The target is 5,6,7,8-tetrahydromethanopterin hydro-lyase: MSILVGEALCGDGNEVAHIDLMIGDKSGPVGTAFANALARQSAGHINLLAVLTPNLAVKPSTVMITKVTIKGAGQAVQMFGPAQKGVAKAVADCVAEGTIPADQAEDLVIVCGVFIHWLAEDDAKIQQYNYEATKLSIERAMANNPSAAEMVEQKDTAKHPFEAADGPAEESAEESAEGDGD

The starting design is a 64-residue minibinder: DLSEEERQEMSLELIEELLNLSFEVPVTDPRFIKLYRRVERAIGKKPARDILTGIIGQQRLRAQ

Folding the sequences together gives this model.
Amino acid sequence: MSILVGEALCGDGNEVAHIDLMIGDKSGPVGTAFANALARQSAGHINLLAVLTPNLAVKPSTVMITKVTIKGAGQAVQMFGPAQKGVAKAVADCVAEGTIPADQAEDLVIVCGVFIHWLAEDDAKIQQYNYEATKLSIERAMANNPSAAEMVEQKDTAKHPFEAADGPAEESAEESAEGDGD
Amino acid sequence: DLSEEERQEMSLELIEELLNLSFEVPVTDPRFIKLYRRVERAIGKKPARDILTGIIGQQRLRAQ
């Protein structure tokens, strides 16, 4: 299996989740990235194996990594607690629902980039938004969505989160996207 | 007296030190236990347990 890539941003405010992940064979390049992430610890970055509970790691085996350098213990705690809970449950649900074929779950690994804002405080929101973003990212990775053709088609109407703020543009962007998507 | 930002940074350094030590010794090692208790005092019992759970899982996987 080649490298499958998924991305999703879910939620809002300081608890917003932005997931970037790779899925691939444990014997391939994603497997190498997975093993390297678990073998090393860098200052300001947290790597952890996602578990549902002690002694119940998810399948595919999933390593969570911090997407950006973190600044404080609160982010590390949120990584190990609510973000892990959301990510682990999303992986498990994707296998249970067939988004990841169950007969492939043992042979695949996931490297899951997690963003936690320095000022995030609401653990329930962190958990829910990371669950949603991880589920959607996996769905996109497995479906190869967007395709290159879809990306080219949408390149001029898409809004990056770091673009200038638009007042009622969120409704306009959604209406535009829905219109285009239909 | 430390600012909240300084406390957060210092507590992160303790967590990182614990994670680094976990590559060298098992969680039953007295050095690990001593550092774990410092982390627990800094961030509380539940968050410390979450981190310990992660460390145990990673050590198990590396032993394979």
């Amino acid at each position: 299996m080649s490298i499958l890539v998924g991305e999703a941003l879910c939620g809002d405010g300081n608890e917003v989740a932005h997931i970037d992940l790779m899925i691939g064979d444990k014997s391939g390049p994603v497997g190498t990235a997975f093993a390297n992430a678990l073998a090393r610890q860098s200052a300001g970055h947290i790597n952890l194996l996602a578990v549902l509970t002690p002694n119940l790691a998810v399948k595919p085996s999933t390593v969570m990594i911090t997407k950006v350098t973190i600044k404080g213990a609160g982010q590390a705690v949120q990584m190990f607690g609510p973000a892990q809970k959301g990510v682990a449950k999303a992986v498990a649900d994707c296998v249970a629902e067939g988004t990841i074929p169950a007969d492939q779950a043992e042979d695949l690994v996931i490297v899951c980039g997690v963003f936690i804002h320095w000022l995030a405080e609401d653990d329930a929101k962190i958990q829910q938004y990371n669950y949603e973003a991880t589920k959607l990212s996996i769905e996109r990775a497995m479906a190869n969505n967007p395709s290159a053709a879809e990306m080219v088609e949408q390149k001029d109407t898409a809004k990056h989160p770091f673009e200038a703020a638009d007042g009622p543009a969120e409704e306009s962007a959604e209406e535009s996207a829905e219109g285009d998507g239909d | 007296d430390l600012s909240e930002e300084e406390r957060q940074e210092m507590s992160l350094e303790l967590i990182e030190e614990l994670l680094n030590l976990s590559f060298e010794v098992p969680v039953t090692d007295p050095r690990f236990i001593k550092l774990y208790r410092r982390v627990e005092r800094a961030i509380g019992k539940k968050p410390a347990r979450d981190i310990l759970t992660g460390i145990i899982g990673q050590q198990r996987l590396r032993a394979q």

The site combines exposed backbone with nonpolar side chains. The binder's helix 1 lies along the target's loops at Arg40–His45 and Ile70–Gly72, and helix 2 touches target Val77. Helix 3 crosses target Val77 and Phe80 to reach a hydrophobic patch formed by Phe34, Leu38 and Leu49.

All structures and outcomes here are computed rather than measured, and may not reflect real binding. Each mutant is made from, and compared with, the best design so far, called the baseline.

## Mutant 1: Q8Y and G57I

Binder Gln8, in helix 1, hydrogen-bonds to the backbone of target Ala73 and Gly74, while binder Gly57, in helix 3, grazes target Leu49. Do Q8Y and G57I together help or harm binding?

They harm predicted binding severely. The mutant cannot be placed reliably on the target, so its contacts are unknown. Both edits add bulk and could crowd the interface, but their effects cannot be separated. Neither is kept.

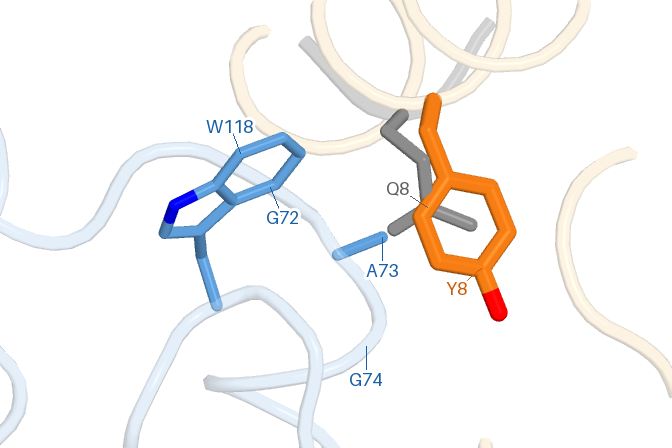
Q8Y near target Gly72, Ala73, Gly74 and Trp118, with the old side chain gray, the new one orange and target residues blue. These views use one predicted model apiece and draw its polar contacts as dashes; some don't hold up in repeat predictions, and the text doesn't count them.

## Mutant 2: Q8E

Q8E puts an acid of similar shape in place of binder Gln8, the partner of target Ala73 and Gly74. Does binding go down?

No, it is predicted to stay level, and the baseline stands. Glutamate keeps the hydrogen bonds to the target backbone, which suggests that this position tolerates a negative charge when the shape is preserved.

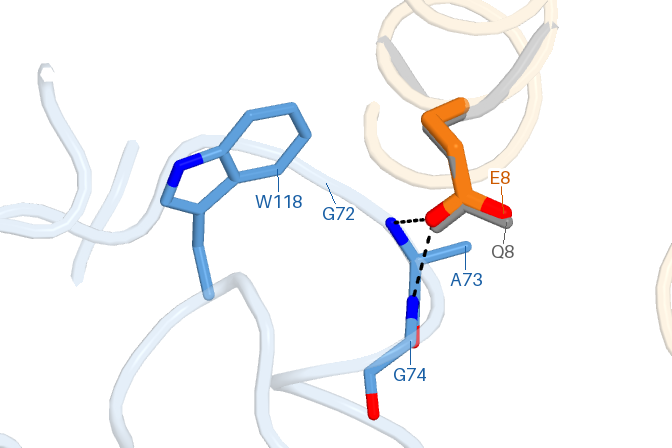
Q8E beside target Gly72, Ala73 and Gly74.

## Mutant 3: Q8Y and D50L

Binder Gln8 bonds to target Ala73 and Gly74, and binder Asp50, in helix 3, rests against target Phe80 and Gly81. Is a mutant with Q8Y and D50L worth synthesizing for tighter binding?

No, it is expected to bind worse, and no dependable bound arrangement emerges. Tyr8 is a reasonable suspect because mutant 1 shares it, but neither mutant tests it alone. Both edits are dropped.

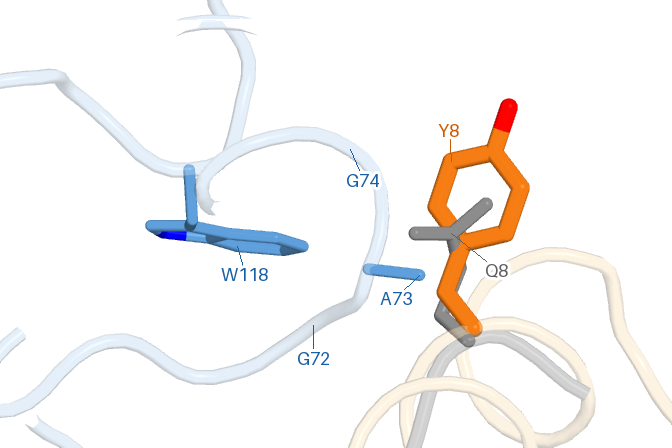
Q8Y with target Gly72, Ala73, Gly74 and Trp118.

## Mutant 4: L12Q

Binder Leu12, in helix 1, lies against the target loop of Ile70, Lys71 and Gly72. What is the effect of L12Q on binding?

Negative, the prediction says, so leucine stays. Glutamine still meets target Ile70 and Gly72 but loses the packing against Lys71. A polar amide is probably a poorer partner than leucine for the nonpolar Ile70.

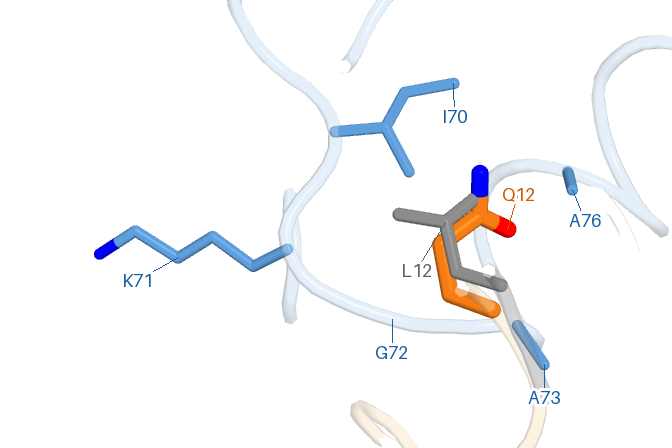
L12Q at the target loop of Ile70, Lys71 and Gly72.

## Mutant 5: E5A

Binder Glu5, early in helix 1, only brushes target Trp118. Does E5A improve, impair or maintain binding?

It likely maintains binding as modelled, and the edit is not adopted. Alanine makes no consistent contact with the target, so the glancing touch of glutamate seems to contribute little.

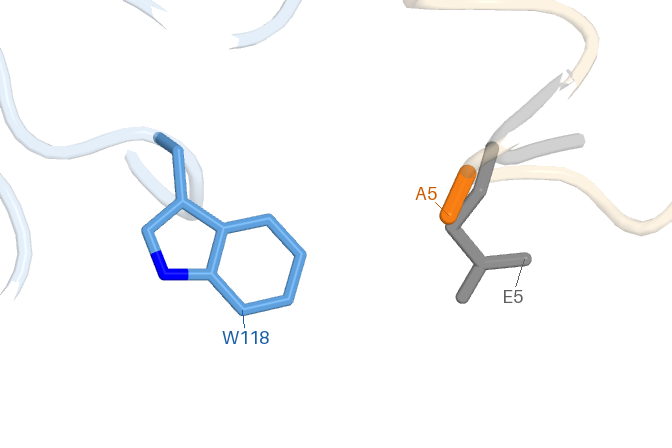
E5A and target Trp118.

## Mutant 6: E16D and L19G

In the binder's helix 1, Glu16 hydrogen-bonds to the backbone of target Gly44, and Leu19 sits against target Gln41 and Phe80. Do E16D and L19G help or harm?

They harm predicted binding and are discarded. The mutant's placement is uncertain. Aspartate may be too short to reach the target backbone, while glycine removes a packing side chain and tends to loosen helices. Either edit could be responsible.

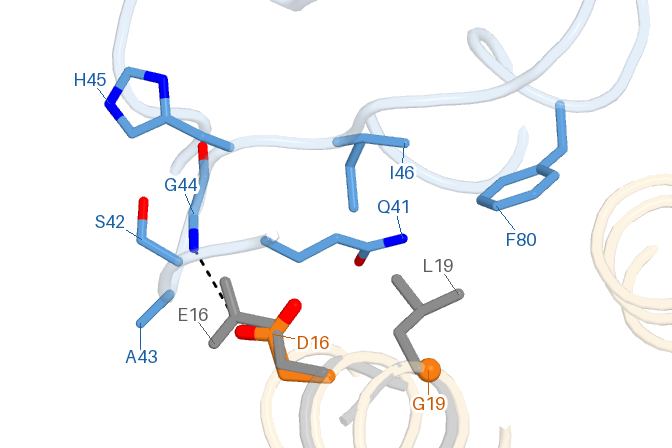
E16D and L19G near target Gln41, Gly44 and Phe80.

## Mutant 7: L12A

L12A trims binder Leu12, which touches target Ile70, Lys71 and Gly72, to a methyl side chain. Does binding go down?

Yes, computed binding falls, and the model settles on no trustworthy complex. Taken with L12Q, this suggests that the position needs size as well as nonpolar character. The baseline keeps leucine.

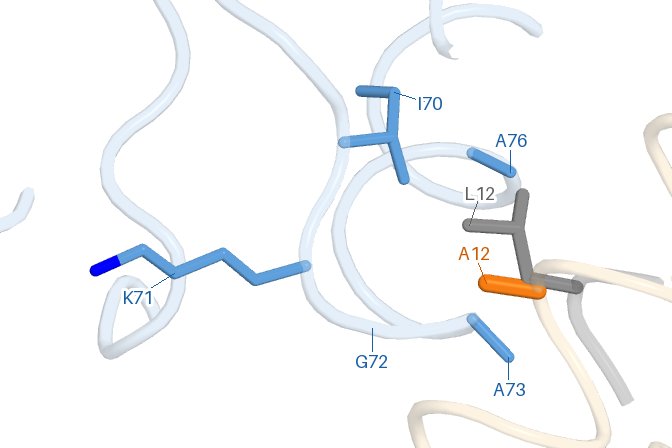
L12A beside target Ile70, Lys71 and Gly72.

## Mutant 8: Q58E

Binder Gln58, in helix 3, leans on target Leu38 and hydrogen-bonds to the backbone of target Asn47. Is Q58E worth making for tighter binding?

Probably not, since predicted binding looks unchanged, and glutamine stays. Glutamate still touches target Leu38 and bonds to the backbone of Leu49 instead, apparently an even trade.

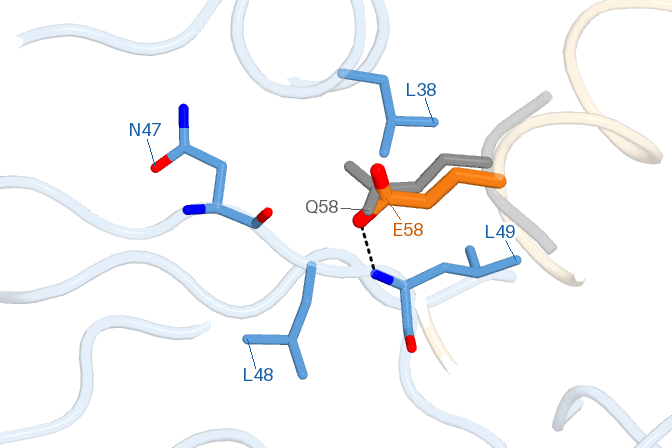
Q58E among target Leu38, Asn47, Leu48 and Leu49.

## Mutant 9: P47K

Binder Pro47, near the start of helix 3, rests on target Val77. What does P47K do to binding?

Negative is the model's verdict, and proline is retained. Lysine still reaches target Val77, but binder Ile43 in helix 2 loses its own contact with that residue. The compact, rigid proline may help hold both helices against the valine.

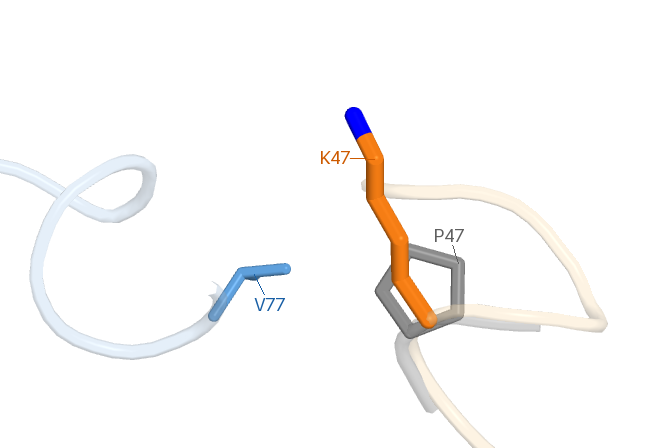
P47K next to target Val77.

## Mutant 10: R60Q

Binder Arg60, late in helix 3, hydrogen-bonds to target Asn55. Would R60Q improve, impair or maintain binding?

It is expected to maintain it, leaving the baseline as it is. The shorter glutamine loses the bond and only skims target Asn55. That bond may be worth little because water can satisfy the same polar groups.

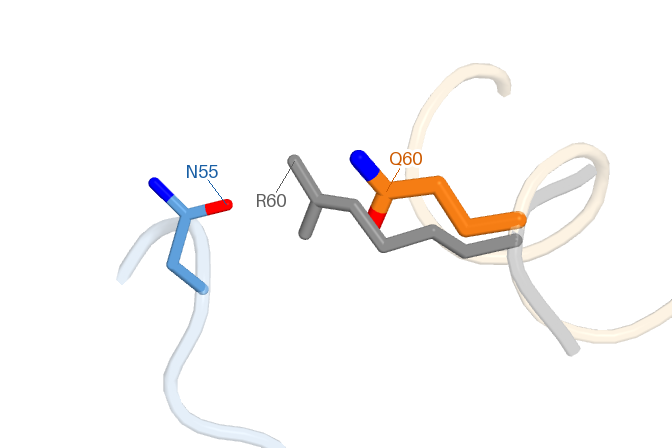
R60Q and target Asn55.

## Mutant 11: L61F

Binder Leu61, in helix 3, sits on the hydrophobic patch of target Phe34, Leu38 and Leu49. Does L61F help or harm binding?

It helps predicted binding greatly, and this mutant becomes the baseline. Phenylalanine keeps those partners and also reaches target Ser61. Nearby, binder Gln58 shifts its hydrogen bond from the backbone of target Asn47 to that of Leu49. The larger aromatic ring probably covers the patch more fully, shielding more nonpolar surface from water.

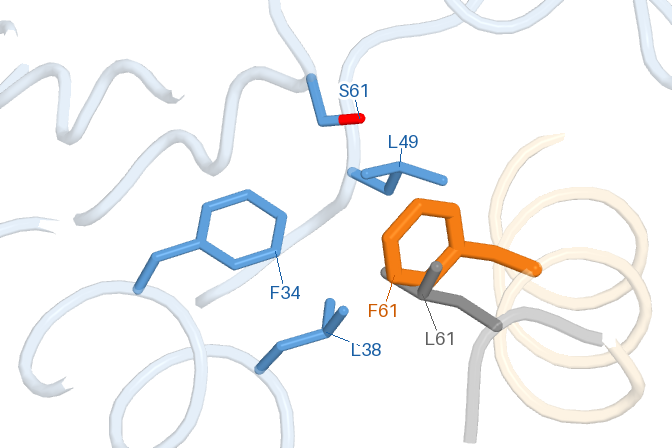
L61F with target Phe34, Leu38, Leu49 and Ser61.

## Mutant 12: F23N

Binder Phe23, in helix 1, lies across target Ala39, Arg40 and Gln41. Does binding drop after F23N?

No, it stays level in the prediction, and the edit is not carried forward. Asparagine makes only faint contact with target Ala39 and Gln41. Elsewhere, binder Ile56 gains packing against target Pro54, and binder Leu12 loses it against target Lys71. Either the ring contributes little or these shifts offset its loss.

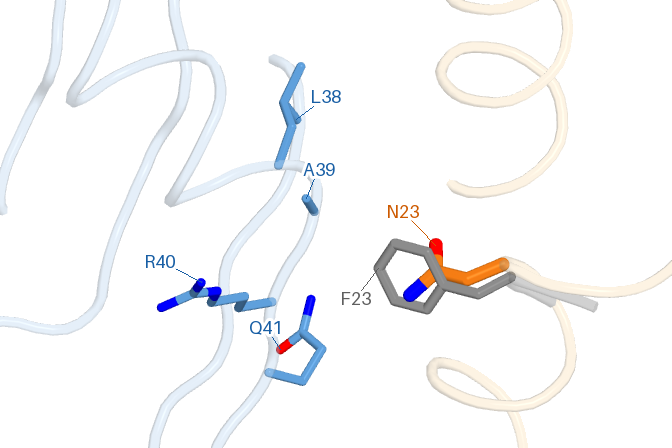
F23N near target Ala39, Arg40 and Gln41.

## Mutant 13: I51M

Binder Ile51, in helix 3, presses against target Phe80. If the goal is tighter binding, is I51M worth synthesizing?

No, it is predicted to bind worse, so isoleucine stays. Methionine touches target Ala76 and Val77 as well as Phe80, so the contacts do not explain the decline. One possibility is that its flexible chain costs more to hold in place than the branched isoleucine.

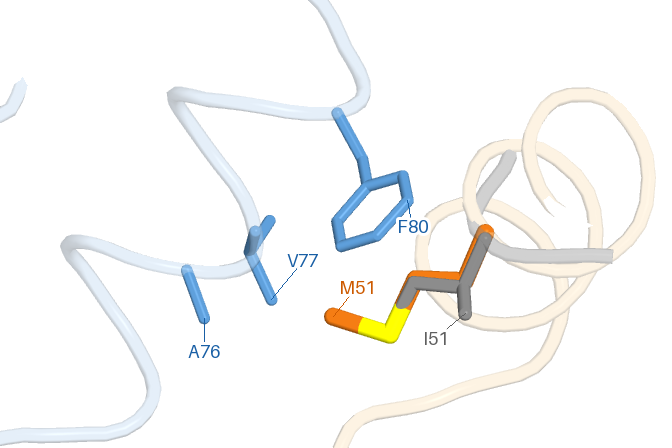
I51M beside target Ala76, Val77 and Phe80.

## Mutant 14: I15E

Binder Ile15, in helix 1, nestles against target Ala73 and Ala76. How does I15E affect binding?

Negatively, and by a large predicted margin, so the edit is rejected. No reliable complex is found. The likely reason is that a carboxylate would have to shed water to lie against alanine methyl groups, which cannot compensate its charge.

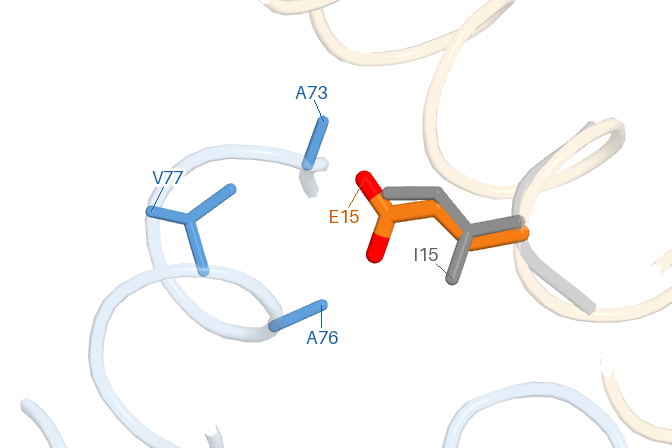
I15E laid onto the baseline's pose, near target Ala73, Ala76 and Val77.

## Mutant 15: E9K and G57A

Binder Glu9, in helix 1, grazes target Lys71, and binder Gly57 lightly touches target Leu49, Val51 and Pro54. Do E9K and G57A improve, impair or maintain binding?

They improve computed binding, and both join L61F in the baseline. The contacts offer little explanation: Lys9 brushes target Lys71 and Gly72, Ala57 keeps the same faint contacts, and binder Gln58 loses packing against target Leu49. Alanine may steady helix 3, but neither edit can be credited alone.

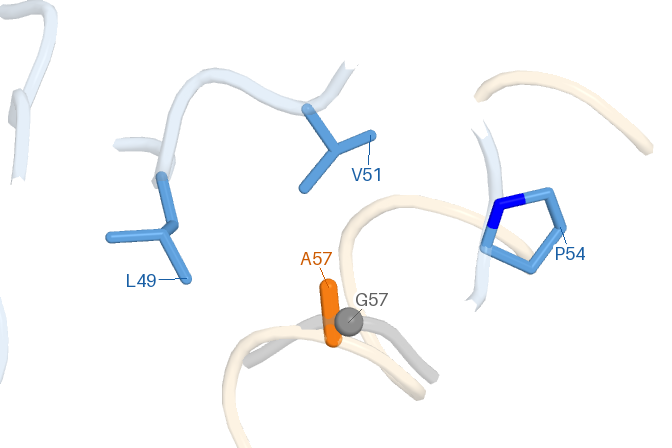
G57A facing target Leu49, Val51 and Pro54.

## Mutant 16: G54N

Binder Gly54, midway along helix 3, scarcely reaches target Phe80. Does G54N help or harm binding?

It helps, according to the model, and is added to the baseline. Asparagine fits against target Leu48 and Phe80 and hydrogen-bonds to target Gln84 and the backbone of Leu49, though binder Asp50 loses its packing against target Gly81. The new side chain seems to fill an empty space while finding partners for its amide.

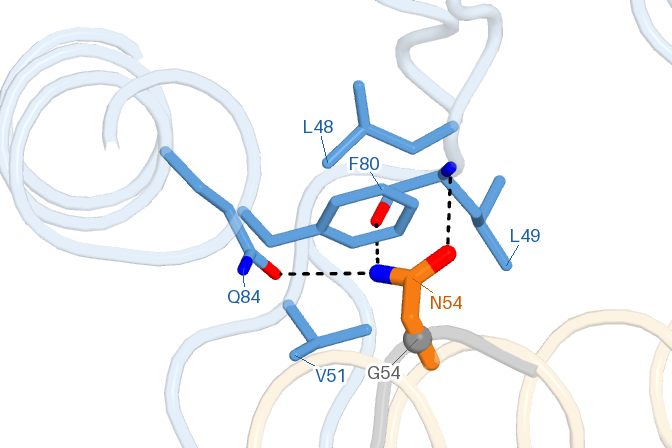
G54N among target Leu48, Leu49, Phe80 and Gln84.

## Mutant 17: L12R

In the current baseline, binder Leu12 contacts target Ile70 and Gly72. Does binding go down with L12R?

Yes, it is predicted to fall, and leucine remains. Arginine keeps that packing and adds hydrogen bonds to the backbone of target Ile70 and Lys71, while binder Lys46 no longer sits near the like charge of target Lys85. These changes look favorable and do not account for the result. As with glutamine and alanine, losing leucine's nonpolar bulk may matter more.

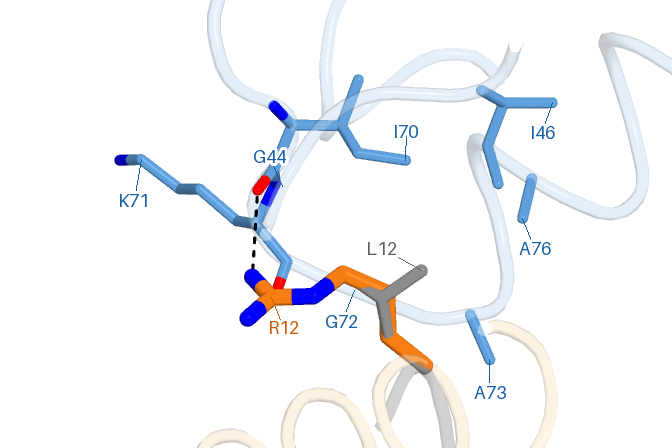
L12R at target Ile70, Lys71 and Gly72.

## Mutant 18: S11I and Q58M

Binder Ser11, in helix 1, just skims target Ala73, and binder Gln58 rests on target Leu38. Is the mutant with S11I and Q58M worth making for tighter binding?

Probably not, as modelled binding looks unchanged, and neither edit is kept. Ile11 now packs against target Ala73, and Met58 against target Leu38, Leu48 and Leu49. The added contact brings no net gain, though opposing effects of the edits cannot be excluded.

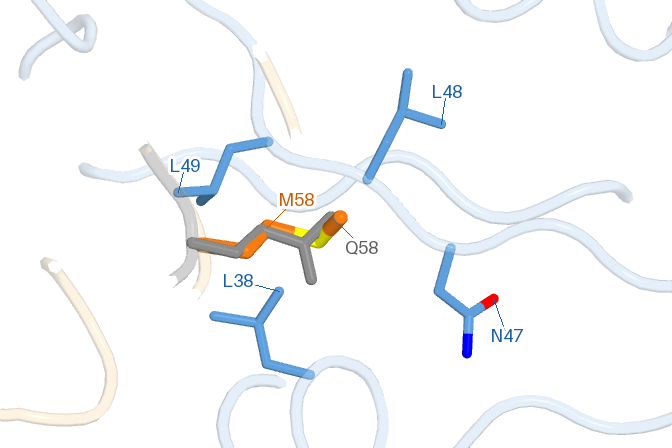
Q58M with target Leu38, Asn47, Leu48 and Leu49.

## The resulting design

The best design overall is mutant 16, which carries E9K, G54N, G57A and L61F: DLSEEERQKMSLELIEELLNLSFEVPVTDPRFIKLYRRVERAIGKKPARDILTNIIAQQRFRAQ

It is predicted to bind far better than the starting design, and its interface is modelled with confidence.

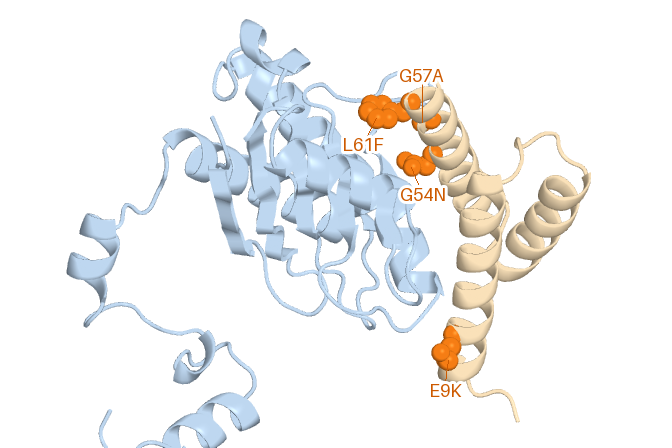
The whole final complex, with the target pale blue, the binder pale orange and side chains that differ from the start as orange spheres.

## What this target wants

On the binder's helix 3, the predictions favor phenylalanine at position 61, over target Phe34, Leu38 and Leu49, and asparagine at 54, where it can both pack and hydrogen-bond. They prefer Pro47 to lysine against target Val77, and Ile51 to methionine against target Phe80. Binder Ala57 is supported only as a pair with Lys9.

On helix 1, they favor sizeable aliphatic side chains: Leu12 against the target's Ile70 loop, and Ile15 against target Ala73. Glutamine or glutamate at binder position 8 preserves the bonds to the target backbone. Across the binder, positions 5, 23, 58 and 60 tolerate the single edits tried, without predicted gain.

The predictions argue against a small, polar or charged residue at binder position 12 and an acid at 15. They also disfavor Q8Y with either G57I or D50L, and E16D with L19G. Extra contacts alone are a poor guide, since the modelled interface appears to reward side chains that match both the shape and the polarity of the surface they meet.